# Minibinder mutations against a Bacteroidota DinB-like domain-containing protein

Target, a DinB-like domain-containing protein from Bacteroidota (possibly one domain of it): MEENWSILAHNRAIYSHFLNHFTLEQLNTVPKGFNNNIIWNVAHALVTQQLIMYGMSGVTPLVPKEWIDAYKKGTKPEGDVTHEHVDQIDKALFSSLDQLKDDLGSNLFKNFQLYTTSSKMELKSIETAFPFILFHDGIHIGSVLSLAKLV

Starting binder: SLPFFSDEEKLELFPLYYRAAAPMMSPEQRREYEQFLDKVRAVLASGDPEAMAALDREVERLEEKLF

Co-folded model of the target and the binder:
Amino acid sequence: MEENWSILAHNRAIYSHFLNHFTLEQLNTVPKGFNNNIIWNVAHALVTQQLIMYGMSGVTPLVPKEWIDAYKKGTKPEGDVTHEHVDQIDKALFSSLDQLKDDLGSNLFKNFQLYTTSSKMELKSIETAFPFILFHDGIHIGSVLSLAKLV
Amino acid sequence: SLPFFSDEEKLELFPLYYRAAAPMMSPEQRREYEQFLDKVRAVLASGDPEAMAALDREVERLEEKLF
Repeated sequence: MEENWSILAHNRAIYSHFLNHFTLEQLNTVPKGFNNNIIWNVAHALVTQQLIMYGMSGVTPLVPKEWIDAYKKGTKPEGDVTHEHVDQIDKALFSSLDQLKDDLGSNLFKNFQLYTTSSKMELKSIETAFPFILFHDGIHIGSVLSLAKLV
Repeated sequence: SLPFFSDEEKLELFPLYYRAAAPMMSPEQRREYEQFLDKVRAVLASGDPEAMAALDREVERLEEKLF
């Protein structure tokens, strides 16, 4: 659990670096052949972690419902986001990470419902969901690495 | 926050993601992720924009198939 949290912290620093290394225009750019942009991938990774860990435990996610609706699986950018929104995402990357450390030390996730992935993998607990979230981060970091080369 | 990472350093994190998730994966799922990692390395080395867009399609496919 501590090791997985430390890996997640690494991922959040990588995402924050991308948000702070590019202009607002670059973060909003959907390059030819892509269906999304840098800000979408970062926000999507954040929202997905929140939905799986908090949502599947019957606990209110730490991000606004508006972000969940905008960035959950199956969405794509529907217009440019503001600098203020990017800043809010960036702050949430770390505030949610810090709160998760405390929440993992509690019984908050004890009622984690069985989550069955599209591949029929059964995530039965927060302990099995956590590695899956890190794997999910990895594929979206791969996408952001490509995006970063083209914007 | 953590220090900035080069592309090579970011790629060094990919085995950690795989190692964390691999015990819960079928052999087919493990092969899918290994192929994805190889594609990321090849795409970043080539710098080809069409290959980068194809990698983004692969991310969408993996999201749909595995998550």

All structures and binding outcomes described here were predicted by computation rather than measured.

## Helix 3 and the C-terminal tail

Step 1 combined L13I, F36M and E63K in the starting binder, and predicted binding was greatly reduced. Binder L13 had rested on target H10, and F36 on target I139, while E63 had hydrogen-bonded to target H44, H136 and H140. The variant could not be placed reliably. Lysine is a poor substitute for a carboxylate that accepts hydrogen bonds from histidines, although the other mutations may have contributed.

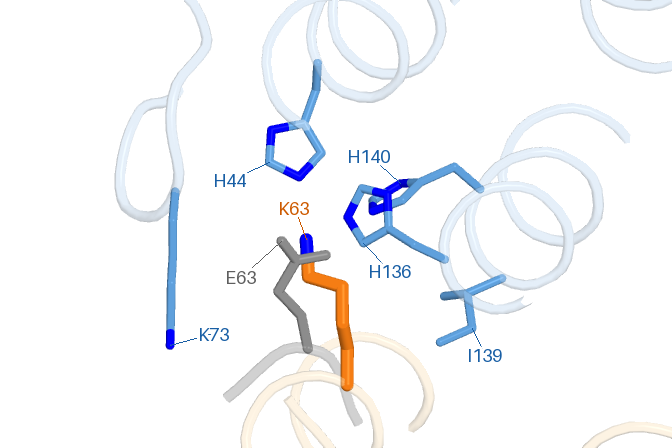
E63K near target H44, H136 and H140, with the old side chain in gray, the new one in orange and target residues in blue. Dashes in these pictures mark polar contacts in a single prediction; the text follows the consensus of the predictions, so the two can differ.

In step 2, L66M in the binder's tail left predicted binding essentially unchanged. Leucine had packed against target F135 and made a backbone hydrogen bond to target T117. Methionine lost that bond but touched both F132 and F135 of the target, an apparently even trade. The starting design remained the current lead.

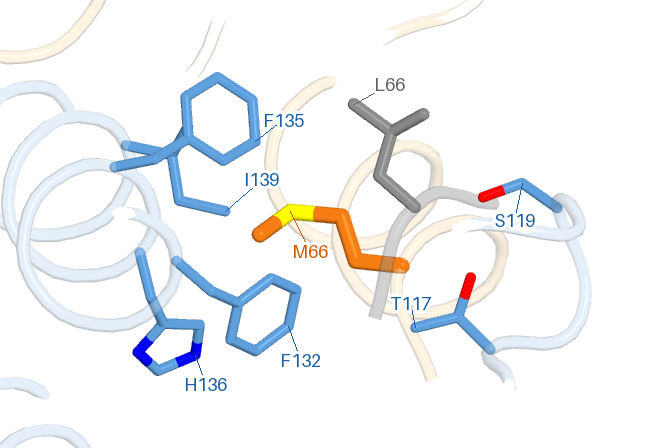
L66M with target T117, F132 and F135.

Step 3 introduced A20I, V59I and E63Q, giving a design far inferior by the score. Binder A20 had sat against target P131, and V59 against target I139 and S143; the variant's position was too uncertain to assign new contacts. Glutamine removed the charge facing the target histidines, while the isoleucines added bulk, and either could have been responsible.

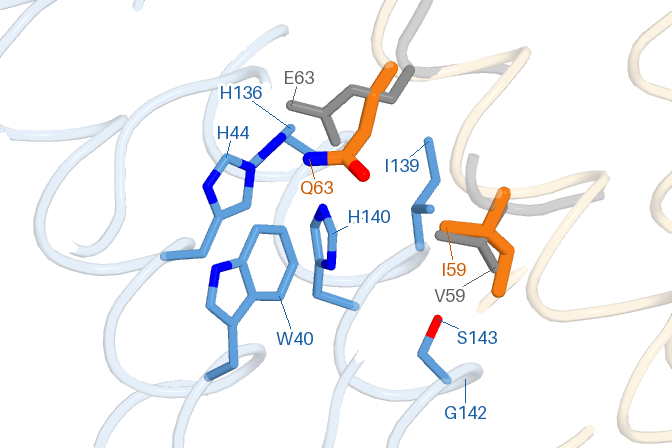
E63Q and V59I with target H44, H136, I139, H140 and S143.

With E60Q in step 4, predicted binding was about the same, and the mutation was not kept. Both side chains hydrogen-bonded to target N35, suggesting that this helix 3 position did not need a charge. Its packing against N35 lapsed, as did a bond from binder R57 to the target G33 backbone, at no evident cost.

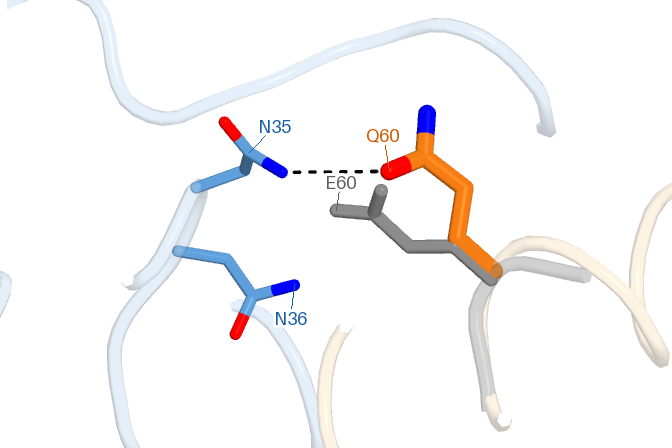
E60Q beside target N35 and N36.

## Helix 1 and the tail

Step 5 paired Y17R with E63I and sharply reduced predicted binding. Binder Y17, in helix 1, had lain against target I7, N11, L134, G138 and I141, with a hydrogen bond to N11. Arginine brought a charge to this largely nonpolar patch, and isoleucine at 63 could not hydrogen-bond to the target histidines. No dependable binding mode emerged, and the two effects could not be separated.

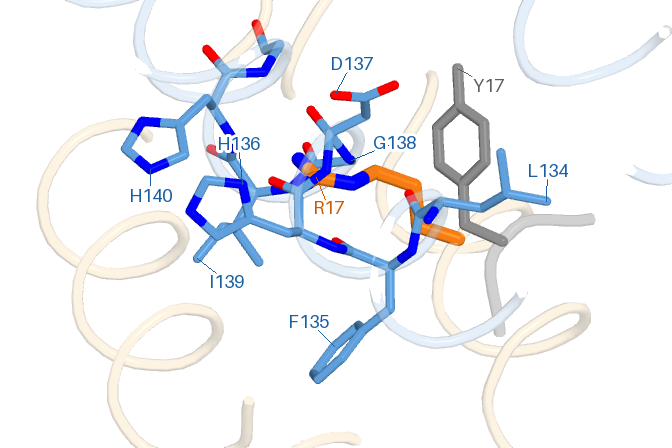
Y17R laid onto the earlier design's pose, near target L134, G138 and I141.

M24K, in step 6, made no appreciable difference to predicted binding and was set aside. At the end of helix 1, methionine had touched target T128, P131 and F132; lysine retained only F132. Its long hydrocarbon stem may have partly stood in for methionine, while binder A21 shifted from target F135 to P131.

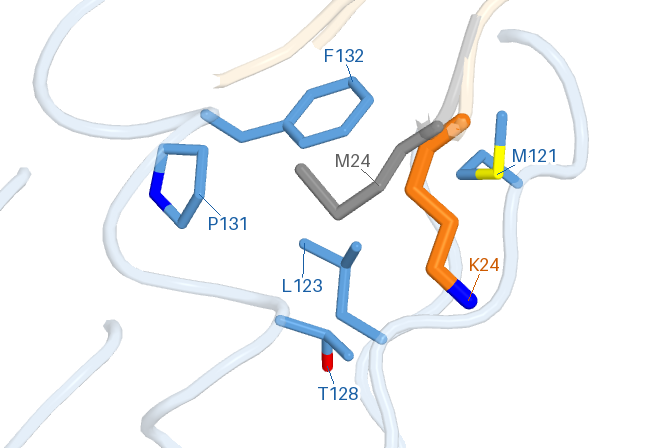
M24K with target T128, P131 and F132.

Step 7 tried L66I, and predicted binding was again unchanged. Isoleucine preserved the contact with target F135 and the backbone bond to target T117, adding another to target S119. The position seemed to accept several medium-sized hydrophobic residues, and leucine stayed.

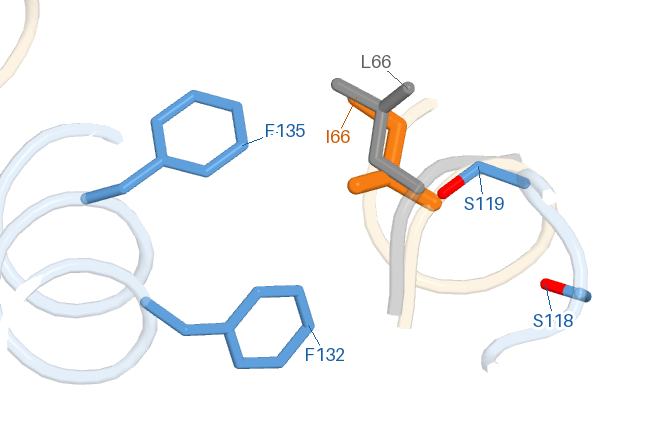
L66I near target S119 and F135.

In step 8, L16F was level with the current lead by the score. Leucine in helix 1 had only grazed target I7, whereas the larger phenylalanine packed against it. The added hydrophobic contact brought no clear benefit and was not carried forward.

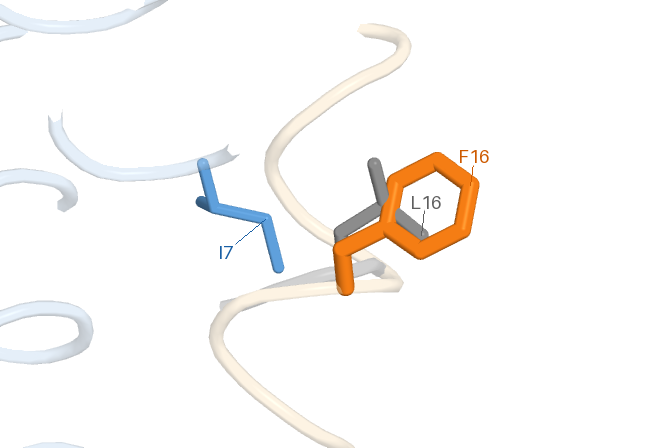
L16F beside target I7.

## Helices 1 and 2 around target M121 and N11

Step 9 made the single mutation Q29L, which greatly improved predicted binding. Glutamine in helix 2 had hydrogen-bonded to target S119; leucine instead packed against target M121, as binder M25 now did too. A small hydrophobic cluster was probably worth more than the polar bond it replaced. Elsewhere, binder E64 gained a salt bridge to target K73, and binder D7 lost one to target K149. This variant became the current lead.

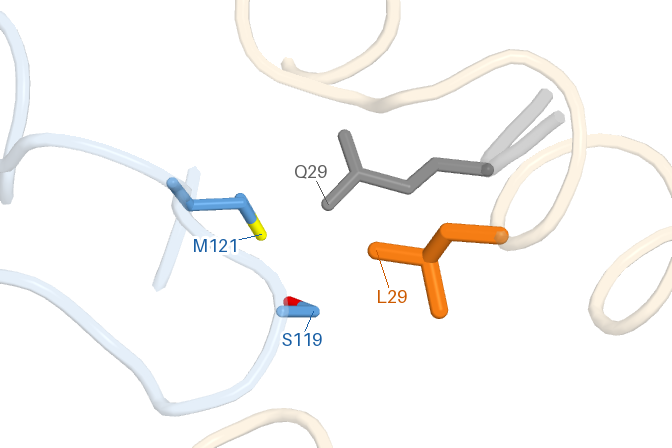
Q29L with target S119 and M121.

Y17R was tested alone in step 10, and the result was far inferior by the score. Tyrosine had bonded to target N11 and packed against target I7, L134 and G138, but the arginine variant had no reliable placement. A long, charged side chain apparently suited this patch poorly. It also meant that the outcome of step 5 could not be pinned on E63I.

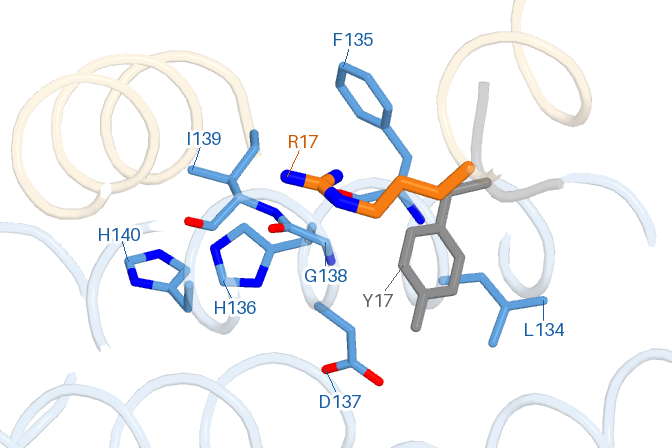
Y17R laid onto the earlier design's pose, with target L134, F135 and G138.

Step 11 combined A20Q, V43N and D56I, and predicted binding was reduced. Binder Q20 left target P131 to touch target I7 and hydrogen-bond to target E3. Asparagine at 43, in helix 2, largely lost valine's contact with target S146, while isoleucine at 56, in helix 3, stayed against target F34. Poorer packing at 20 and 43 might explain the decline, but no mutation was isolated.

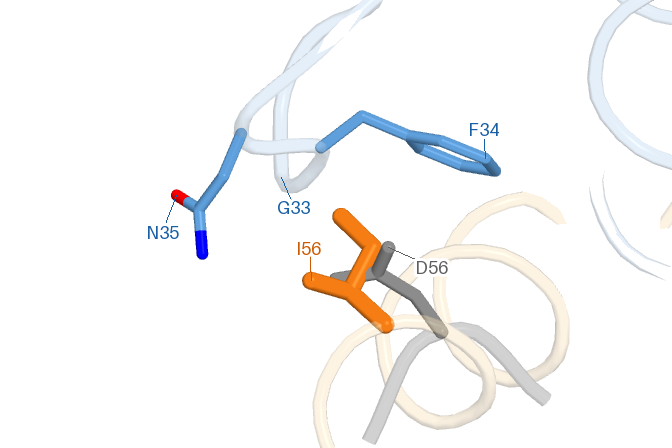
D56I near target G33, F34 and N35.

M24Q, in step 12, also reduced predicted binding. In the current lead, methionine had packed against target M121 and T128. Glutamine kept M121 but exchanged the T128 packing for a hydrogen bond to its backbone, and the salt bridge from binder E64 to target K73 disappeared. An amide may have suited the new hydrophobic cluster less well, though the tolerance of lysine before Q29L argued against a general ban on polar residues here.

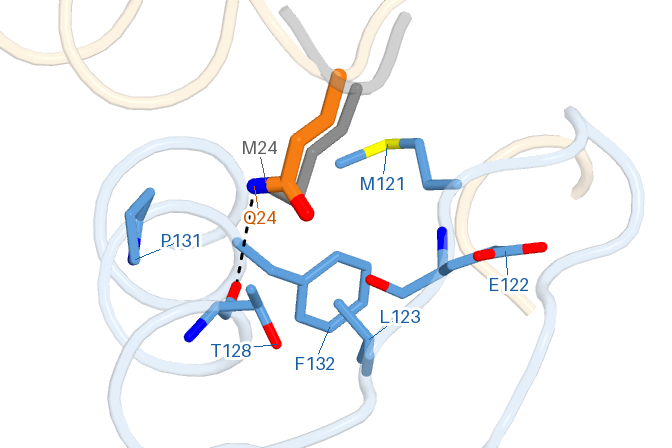
M24Q with target M121, T128 and P131.

## The N-terminal loop and the start of helix 3

Step 13 brought in F5I and M52P, and predicted binding improved. In the binder's N-terminal loop, F5 had touched target I14 and H17, whereas isoleucine touched H10 and I14. Proline at 52 gave up methionine's contact with target F34, kept K149 and L150, and gained packing and a backbone hydrogen bond with target S146. Proline often fits the first turn of a helix and may have steadied helix 3, but the gain belonged to the pair. Both entered the current lead.

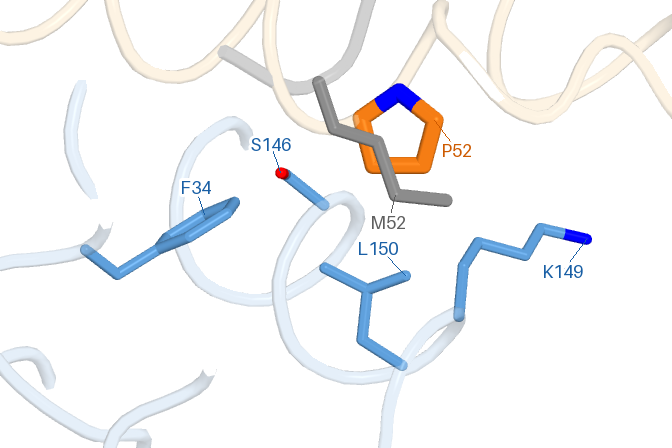
M52P with target F34, S146, K149 and L150.

In step 14, V43Y, P52Q and E64T together greatly reduced predicted binding. Binder V43 and P52 had both leaned on target K149, and the backbone of E64 had bonded to target S118. The variant could not be positioned with any certainty. Larger side chains at both 43 and 52 may have crowded the target helix, although E64T could also have mattered.

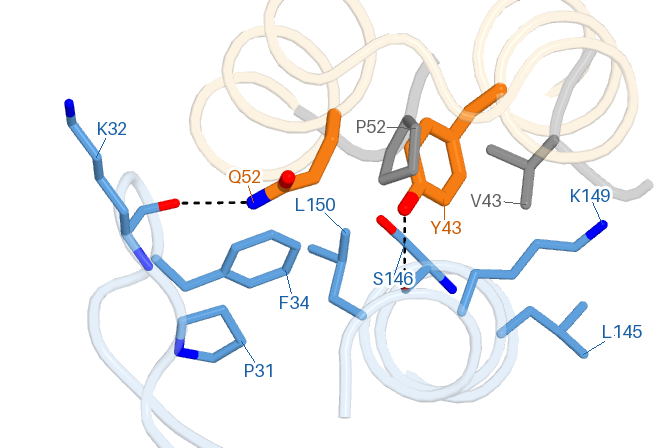
P52Q and V43Y near target S146, K149 and L150.

Step 15, with V43Y, P52N and D56F, was likewise far inferior by the score. Binder Y43 bonded to the target L145 backbone, N52 hydrogen-bonded to target S146 but lost L150, and F56 extended from target F34 to S146 and L147. Meanwhile, binder M25 and L44 lost target M121 and L145, respectively. The new local contacts may have come at the expense of the overall fit. Steps 14 and 15 both added Y43 and removed P52, so neither change could be blamed alone.

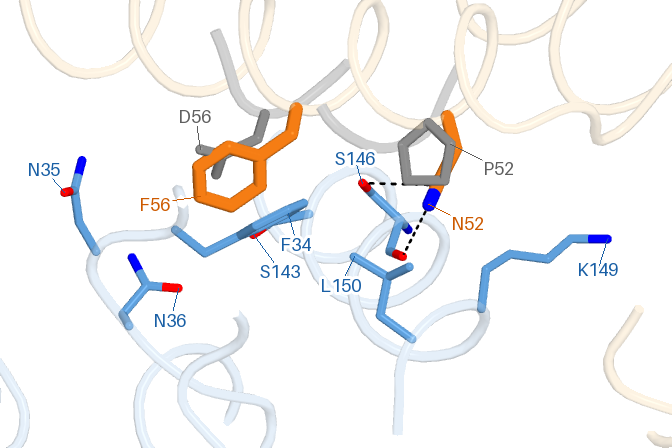
P52N and D56F with target F34, S146, K149 and L150.

## The face of helix 1 and the target F34 loop

Predicted binding was unchanged by A21V in step 16. Valine kept alanine's contact with target F135 and also reached target M121. There was evidently room for a slightly larger hydrophobic residue but no clear reward, so alanine was retained.

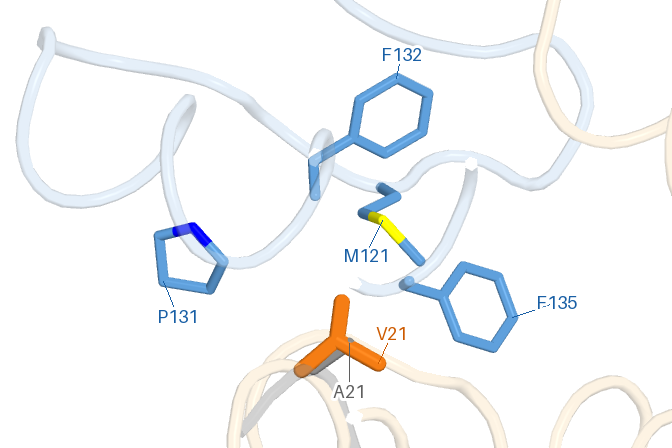
A21V with target M121 and F135.

Step 17 combined Y17D, M24F and A53F, and predicted binding was strongly reduced. Binder D17 still bonded to target N11 and touched L134, but lost I7 and G138. Binder F24 traded target M121 and L123 for P131, and F53 pressed on target F34 and L150, where alanine had made little contact. A charge at 17 and the weakened M121 cluster were both plausible causes, as was the added bulk at 53.

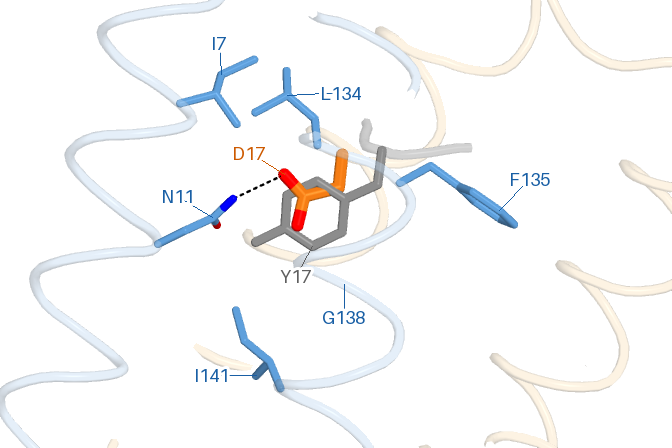
Y17D with target I7, N11, L134 and G138.

The step 18 variant, carrying F4H, Y17Q and Y33S, was superior by the score. Histidine at 4 had no consistent partner, whereas phenylalanine had touched target H17. Binder Q17 kept the hydrogen bond to target N11 and the contact with G138, lost I7 and L134, and added a backbone bond to target F135. Serine at 33 still touched F135, now joined there by binder F14 and Y18.

Trimming the two tyrosines may have let helix 1 settle differently, though no single mutation could take the credit. The ring at 17 was evidently dispensable in this setting. All three mutations passed into the current lead.

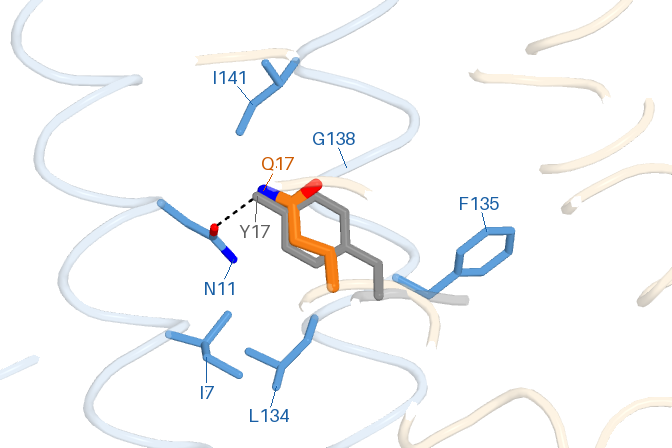
Y17Q with target N11, F135 and G138.

A53L, in step 19, reduced predicted binding and was not kept. Alanine had packed against target F34, and leucine touched G33 as well. However, binder R19 lost its salt bridge to target E3, V43 its backbone bond to target K149, and E63 its packing against target H136. Extra bulk may have nudged the binder out of its preferred position, which would also fit the earlier variant containing A53F.

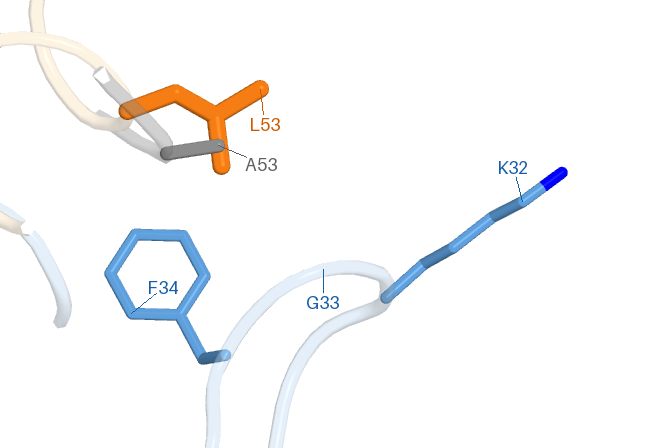
A53L beside target K32, G33 and F34.

## The resulting design

The best design was the step 18 variant, carrying F4H, F5I, Y17Q, Q29L, Y33S and M52P. Its predicted binding was greatly improved over the start, and its interface was modelled with confidence.

Final binder: SLPHISDEEKLELFPLQYRAAAPMMSPELRRESEQFLDKVRAVLASGDPEAPAALDREVERLEEKLF

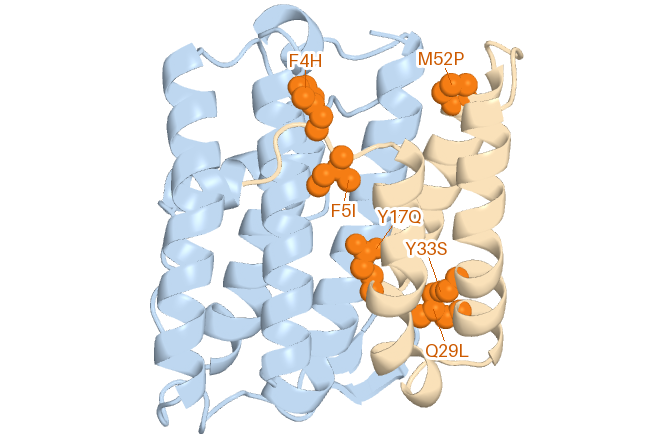
The whole final complex, with the target in pale blue, the binder in pale orange and side chains that differ from the start as orange spheres.

## What the target wants from a binder

The predictions favored hydrophobic cover along the target surface from P131 to L150. Binder F14, Y18 and M25 gathered around target F135, while F36, V59 and L62 covered target I139, and F67 lay among target T48, I52, Y115 and F132. Most of these were never varied alone. The clearest single gain came from leucine at binder position 29, facing target M121. Once it was present, methionine was preferred to glutamine at 24.

At binder position 17, the predictions favored a neutral side chain able to hydrogen-bond to target N11, either tyrosine or, alongside H4 and S33, glutamine. They also supported keeping E63 against target H44, H136 and H140: every variant replacing it fared far worse, though each carried other mutations. Near target F34 and L150, they favored compact residues, with alanine at 53 and proline at 52, the latter introduced together with I5.

Binder positions 16, 21 and 66 tolerated the hydrophobic substitutions tried, and 60 accepted an amide, all without predicted gain. The changes to avoid were a charge at 17, bulk at 53 and, less certainly, loss of E63 or tyrosine at 43 combined with loss of P52.